# Design review of a minibinder against a CdiI immunity protein

The target is a bacterial CdiI immunity protein domain-containing protein: MNEHNDIDGGEESPRALTYWWCAGFGDTLIWSRLDVLDSGIAEVFGATGEYLRYDDENAARMALLDAEFREFDGLDEDDAAVMGFDLDSMDVPRGDSDEELLPRMVHKIARGLG

The starting design is a 79-residue minibinder: SAAAAFRMLDFFVVVIFLVEEAIKENGKISEKEIQEILESIRKDAKEYLSKLPGVSEKRKREFIKELLKEAERVLREAQ

The predicted pose of the binder on its target:
Amino acid sequence: MNEHNDIDGGEESPRALTYWWCAGFGDTLIWSRLDVLDSGIAEVFGATGEYLRYDDENAARMALLDAEFREFDGLDEDDAAVMGFDLDSMDVPRGDSDEELLPRMVHKIARGLG
Amino acid sequence: SAAAAFRMLDFFVVVIFLVEEAIKENGKISEKEIQEILESIRKDAKEYLSKLPGVSEKRKREFIKELLKEAERVLREAQ
Repeated sequence: MNEHNDIDGGEESPRALTYWWCAGFGDTLIWSRLDVLDSGIAEVFGATGEYLRYDDENAARMALLDAEFREFDGLDEDDAAVMGFDLDSMDVPRGDSDEELLPRMVHKIARGLG
Repeated sequence: SAAAAFRMLDFFVVVIFLVEEAIKENGKISEKEIQEILESIRKDAKEYLSKLPGVSEKRKREFIKELLKEAERVLREAQ
């Protein structure tokens, strides 16, 4: 069965809504970015550089939760402590491109030291 | 399953990251130390994969083989 990967219909590239998710492994933090397009298609950009496509946001969220990721914007201090980091000293990866982001998506946890 | 694949990729990335950090911290790594690190990785990977539902034993063996190959490559580049 041959299906095109192309999105049919000649639509403009819709804006993505972006949500950062993180998971703790001891003193190491790993990040994934969830992009939700206006079409409802969801895409997860992981620390390996792979993009995983899902039919909708709920499917992507379920996969992230099953992988023990938590959405960063939804964490409180107790959540962060369980994951091994200080919420006040943490921020999402920053970069102008996915190539720039990728090496920043796995790192040791900072504890507020400069 | 999709969730298991995600967790396997995450584990892979963290292990390789930790190998790279160990190289930075220890400098030279002897052949004996390389073998000890690889065996530790094998044990940790088997334990982690045992917790993942829906992953065949063949898939687990292939994953561990690829992980150890990459970890060894990184360790030997540091010699």

The site spans a target helix carrying Ala63, Asp66 and Ala67, strands carrying Phe25, Thr28, Ile30, Leu52 and Val106 to Lys108, and loops carrying Ala47, Thr48, Glu68 and Phe69. The binder lays its first helix across this surface. All structures and binding effects here are computed, and none is measured. Each variant is made from, and compared with, the template, meaning the best design so far. Residues belong to the binder unless assigned to the target.

1. R7N replaces an arginine that rests on target Ala67 and forms a salt bridge with target Glu68. The mutation is predicted to weaken binding. No reliable pose emerges, but a short, neutral asparagine presumably cannot replace the charge pair.

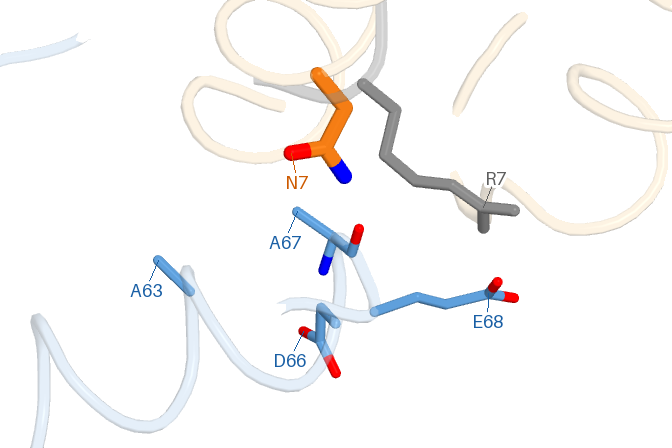
R7N near target Ala67 and Glu68, with the old side chain gray, the new one orange and target residues blue. Each close-up shows one of several predicted models, with close polar atoms joined by dashes; a bond that most other predictions lack is treated as absent in the text.

2. D10W and F17N change the aspartate against target Ile30 and Phe69 and the ring against target Thr28, Val106, His107 and Lys108. The predicted effect is negative. The binder cannot be placed with confidence; crowding at position 10 or loss of the ring could be responsible.

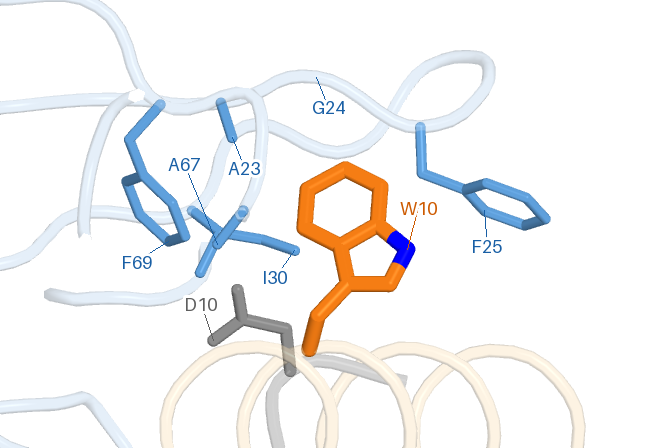
D10W near target Phe25, Ile30 and Phe69.

3. R7M, F17R and E21K alter the partner of target Glu68 and two residues touching target Lys108. Together they are expected to reduce affinity. The pose is uncertain, though losing a salt bridge and adding positive charges near a lysine are both plausible costs.

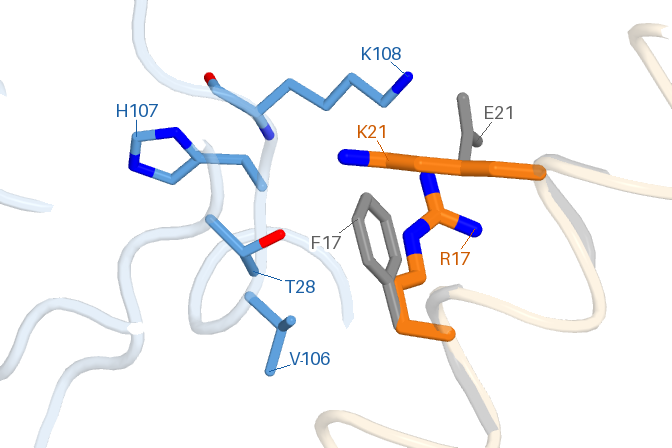
F17R and E21K, laid onto the template's pose, near target Thr28 and Lys108.

4. V13I adds one carbon to a valine touching target Ala47, Thr48 and Val106. Predicted binding is essentially unchanged, and the template stays. Isoleucine keeps the first two contacts, suggesting room for a similar branched side chain.

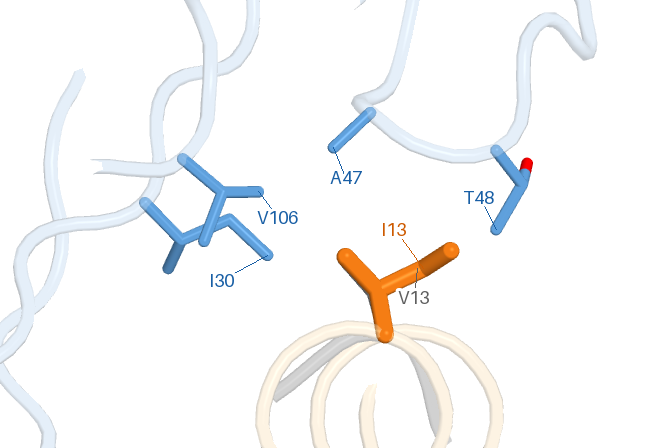
V13I near target Ala47, Thr48 and Val106.

5. F17W enlarges the ring lying on target Thr28 and Val106 to Lys108. This is predicted to impair binding. No dependable pose shows why, but the double ring may be too broad.

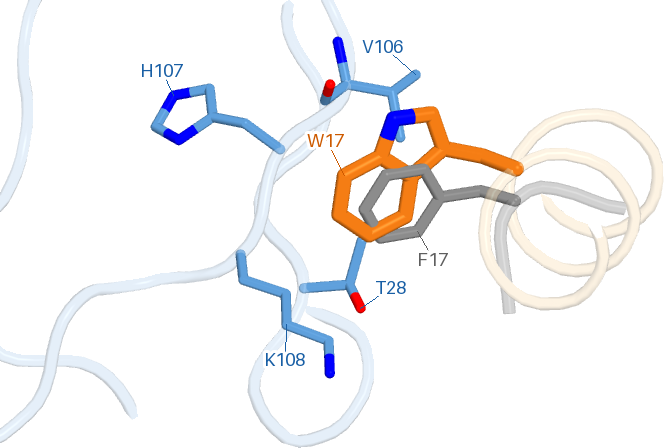
F17W near target Thr28, Val106, His107 and Lys108.

6. A3I, F6H and E21F come together. Ala3 touches target Asp66, Phe6 meets target Val44, Leu52, Leu64 and Ala67, and Glu21 touches target Lys108. Affinity is expected to fall. The placement is unresolved; polar histidine may suit the hydrophobic patch poorly, but its effect is not isolated.

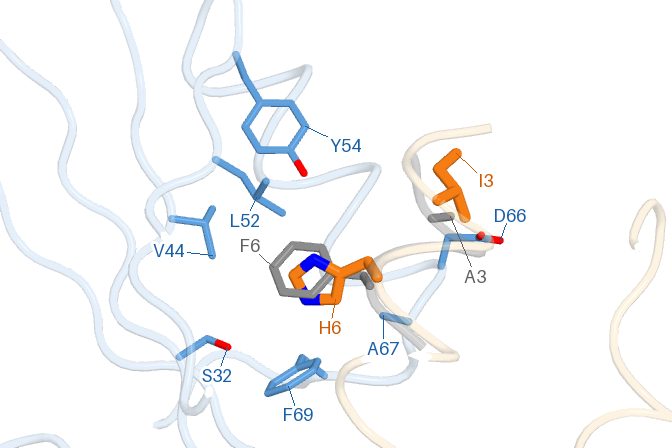
F6H and A3I near target Val44, Leu52, Asp66 and Ala67.

7. L9A and L18N replace two leucines, the first against target Thr48 and the second just grazing target Thr28. The pair is predicted to strengthen binding greatly, and the variant becomes the template. Asn18 hydrogen-bonds to target Thr28 and Lys108, Ala9 hardly reaches target Thr48, and Glu25 loses its salt bridge to target Lys108. The new hydrogen bonds are a plausible source of the gain, though reduced bulk at position 9 may also contribute.

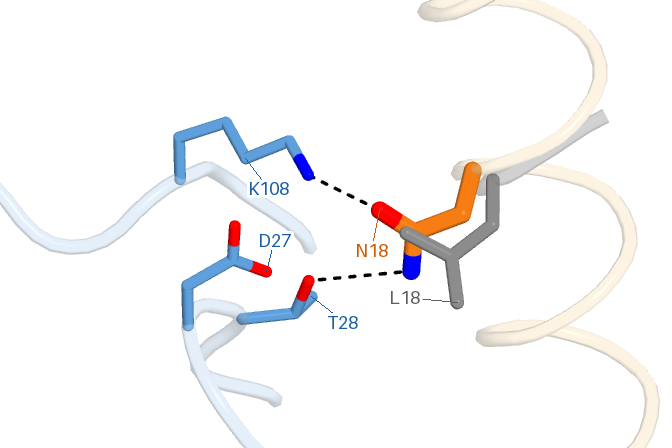
L18N near target Asp27, Thr28 and Lys108.

8. D10F puts a ring in place of the aspartate against target Ile30 and Phe69. The predicted effect is negative. Phenylalanine keeps both neighbors and adds target Phe25, so the contacts do not explain the loss.

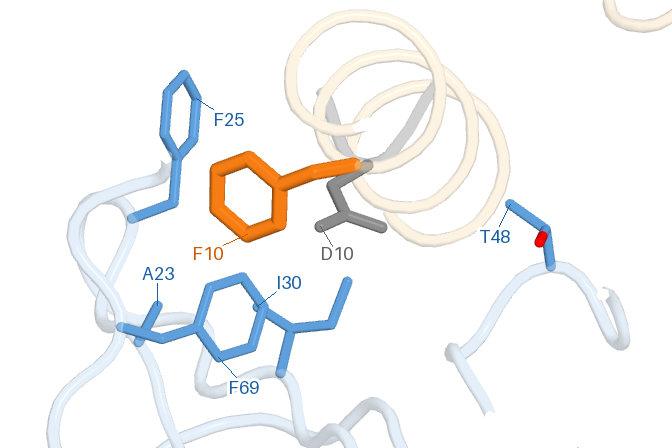
D10F near target Phe25, Ile30 and Phe69.

9. V13M lengthens the valine, which now touches target Ala47 and Thr48. It is predicted to weaken binding. Methionine also reaches target Ile30 and Val106, but a long, flexible chain may fit less well here than a compact, branched one.

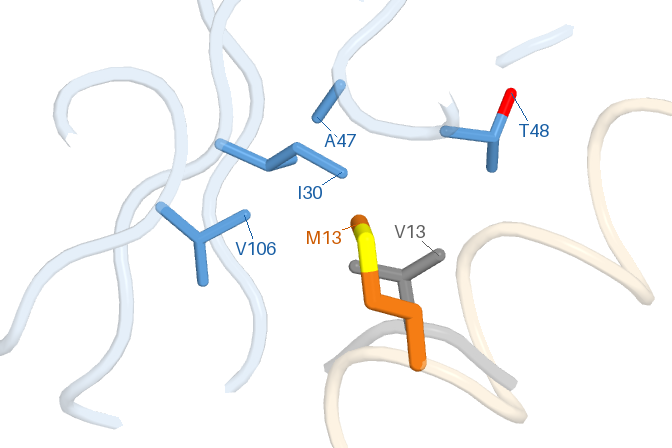
V13M near target Ile30, Ala47, Thr48 and Val106.

10. A3V, R7Q and E21R are combined. Ala3 touches target Asp66 and Glu21 target Lys108, while Arg7 contacts target Ala67, hydrogen-bonds to the target's Asp66 backbone and pairs with its Glu68. The set is expected to reduce affinity. Val3 keeps its contact and Arg21 gains a salt bridge to target Asp27, but Gln7 retains only target Ala67. Phe11 also leaves target Phe25, and Asn18 loses its bond to target Lys108. These losses probably outweigh the new bridge.

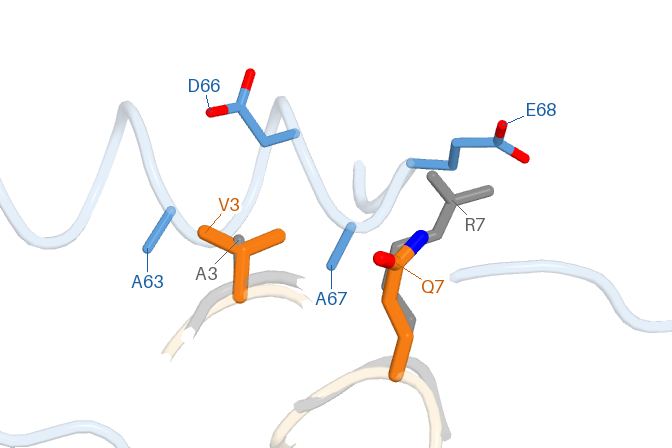
R7Q and A3V near target Asp66, Ala67 and Glu68.

11. D10F and Y48F change the aspartate beside target Ile30 and Phe69 and a second-helix tyrosine on target Phe25. They are predicted to impair binding. Phe10 spreads to target Phe25 and Gly46 to Thr48, while Phe48 makes no lasting contact. Given variant 8, D10F could account for the result alone.

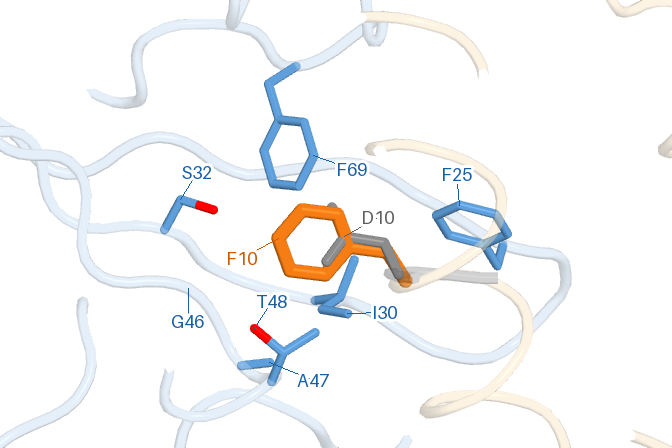
D10F near target Phe25, Ile30, Ala47, Thr48 and Phe69.

12. F6M replaces the ring against target Val44, Leu52, Leu64 and Ala67. The mutation is predicted to improve binding and joins the template. Of those neighbors, methionine keeps only target Ala67. The contacts offer no clear explanation, although a flexible nonpolar chain may be easier to accommodate.

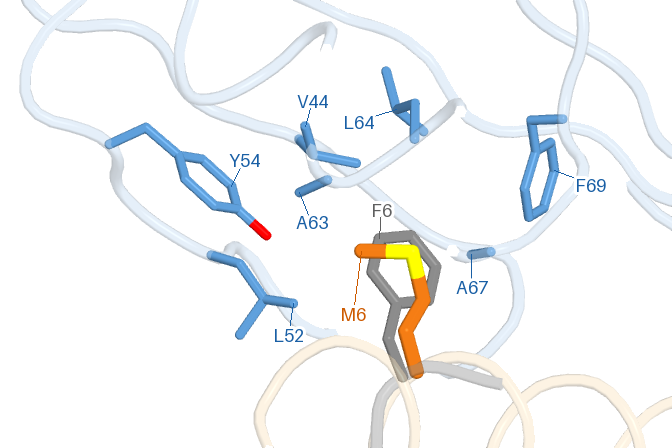
F6M near target Val44, Leu52, Leu64 and Ala67.

13. M6R, D10N and Y48L alter Met6 on target Ala67, Asp10 on target Phe25, Ile30 and Phe69, and Tyr48 on target Phe25. Their predicted effect is negative. Arg6 only brushes the target, and both Asn10 and Leu48 lose target Phe25. A charge in the largely nonpolar patch at position 6 is one possible cause.

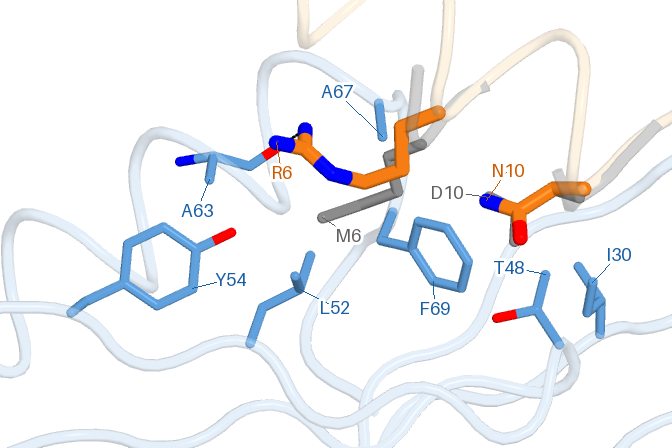
D10N and M6R near target Ile30, Leu52, Ala67 and Phe69.

14. E20K, Y48L and R61E change one residue in each helix; only Tyr48, on target Phe25, has a consistent contact. The combination is expected to enhance affinity, and all three mutations enter the template. None of the new residues steadily touches the target, leaving the gain unexplained. An effect on the binder's fold or charge distribution is possible.

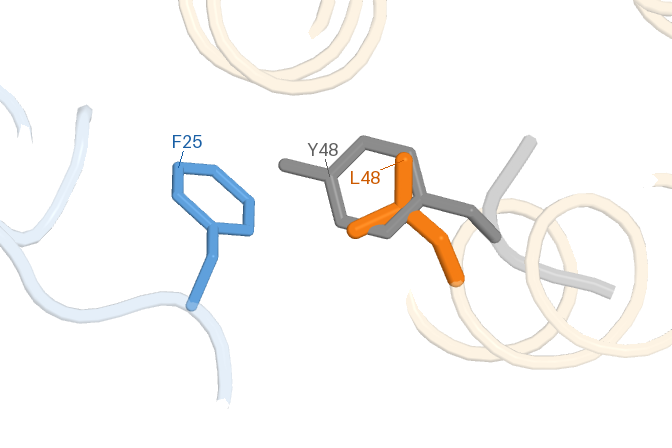
Y48L near target Phe25.

15. A9I and D10T replace the alanine grazing target Thr48 and the aspartate against target Phe25, Ile30 and Phe69. Binding is predicted to weaken sharply. Ile9 meets target Thr48 and Leu52, and Thr10 keeps the aspartate's neighbors. Met6 and Val13 gain contacts, but Arg7 loses its packing against target Glu68. Adjacent beta-branched residues may strain or shift the helix.

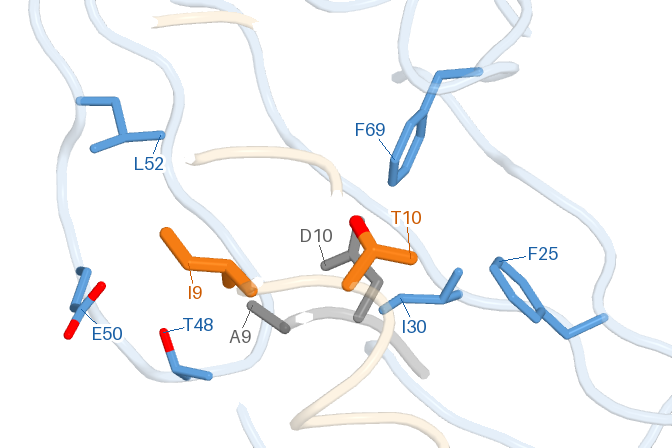
D10T and A9I near target Ile30, Thr48, Leu52 and Phe69.

16. F17Y adds a hydroxyl to the ring on target Thr28 and Val106 to Lys108. The predicted effect is about neutral, so Phe17 stays. Tyrosine preserves those contacts and hydrogen-bonds to the backbone of target Lys108, perhaps only repaying the cost of taking its hydroxyl out of water.

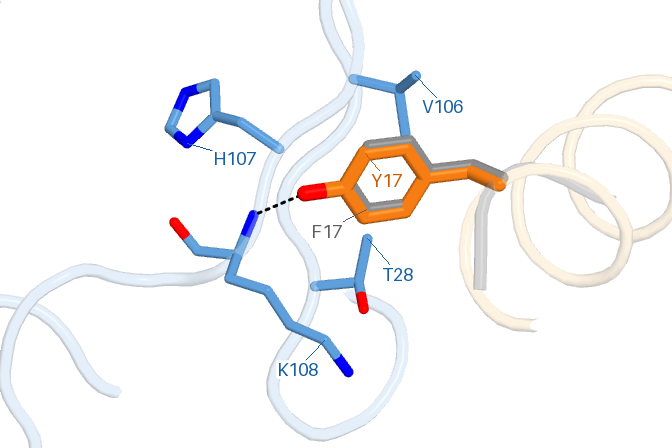
F17Y near target Thr28, Val106, His107 and Lys108.

17. A3I and V13Y enlarge the alanine on target Asp66 and the valine on target Ile30, Ala47 and Thr48. They are expected to reduce affinity greatly. Ile3 keeps its neighbor, Tyr13 trades target Ile30 for target Val106, and Phe17 loses target Lys108. The bulky tyrosine probably disturbs nearby packing, though A3I may share the cost.

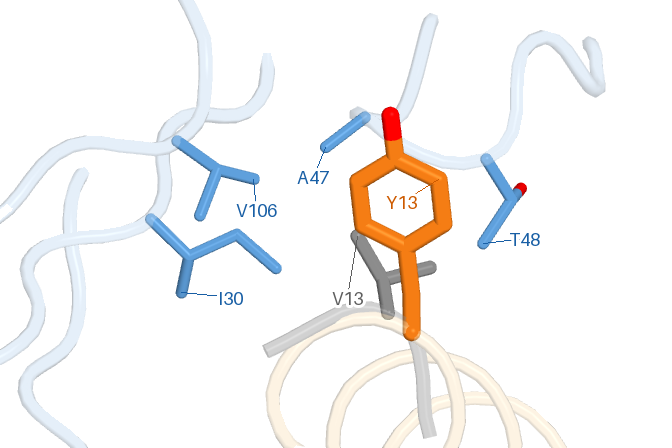
V13Y near target Ile30, Ala47, Thr48 and Val106.

18. V13A trims the same valine against target Ile30, Ala47 and Thr48. This is predicted to impair binding severely. Alanine scarcely reaches any of them, which suggests that the valine's methyl groups fill an important space.

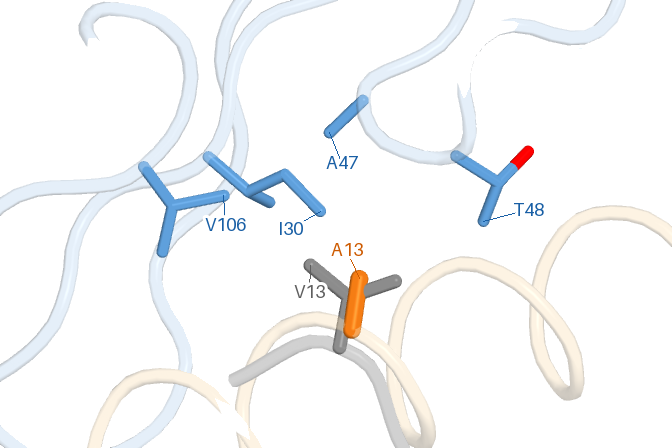
V13A near target Ile30, Ala47 and Thr48.

19. M6I, D10S and N18G change Met6 on target Ala67 and Phe69, Asp10 on target Phe25, Ile30 and Phe69, and the asparagine bonded to target Thr28 and Lys108. The predicted effect is negative. Ile6, Ala2 and Val13 gain contacts, but Ser10 loses target Ile30, Arg7 no longer lies against target Glu68, and Gly18 makes neither hydrogen bond. The missing bonds and glycine's poor helix propensity are likely contributors.

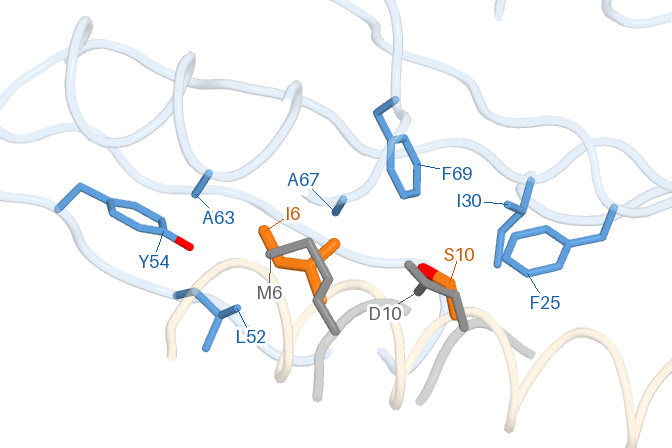
M6I and D10S near target Phe25, Leu52, Ala67 and Phe69.

The best design is variant 14, which carries F6M, L9A, L18N, E20K, Y48L and R61E and is predicted to bind far more strongly than the starting design: SAAAAMRMADFFVVVIFNVKEAIKENGKISEKEIQEILESIRKDAKELLSKLPGVSEKRKEEFIKELLKEAERVLREAQ

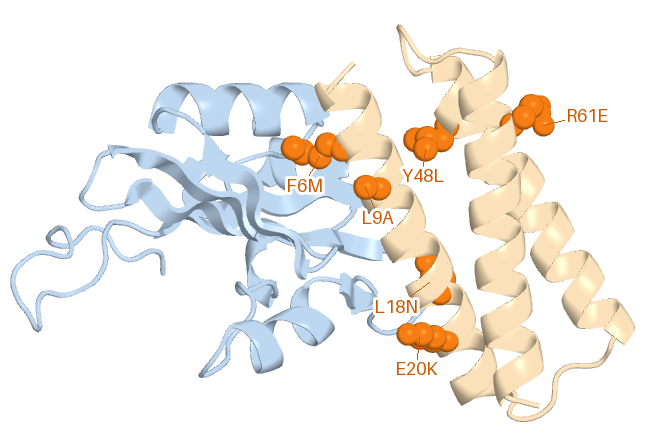
The final complex, with the target pale blue, the binder pale orange and side chains that differ from the start as orange spheres.

The predictions favor an interface carried by the binder's first helix. Position 13 needs a compact, branched side chain, valine or isoleucine, against target Ala47 and Thr48. Position 17 suits phenylalanine or tyrosine over target Val106 to Lys108, and position 6 favors methionine over phenylalanine beside target Ala67. Phe11 and Val14 cover target Phe25, although neither is varied.

The favored polar residues are Arg7, paired with target Glu68; Asp10, despite its hydrophobic neighbors; and Asn18, bonded to target Thr28 and Lys108, whose benefit is seen only together with Ala9. The predictions argue against asparagine at position 7, phenylalanine at 10, alanine, methionine and probably tyrosine at 13, and tryptophan at 17. Added contact alone is a poor guide, since several side chains that touch more of this target are predicted to weaken binding.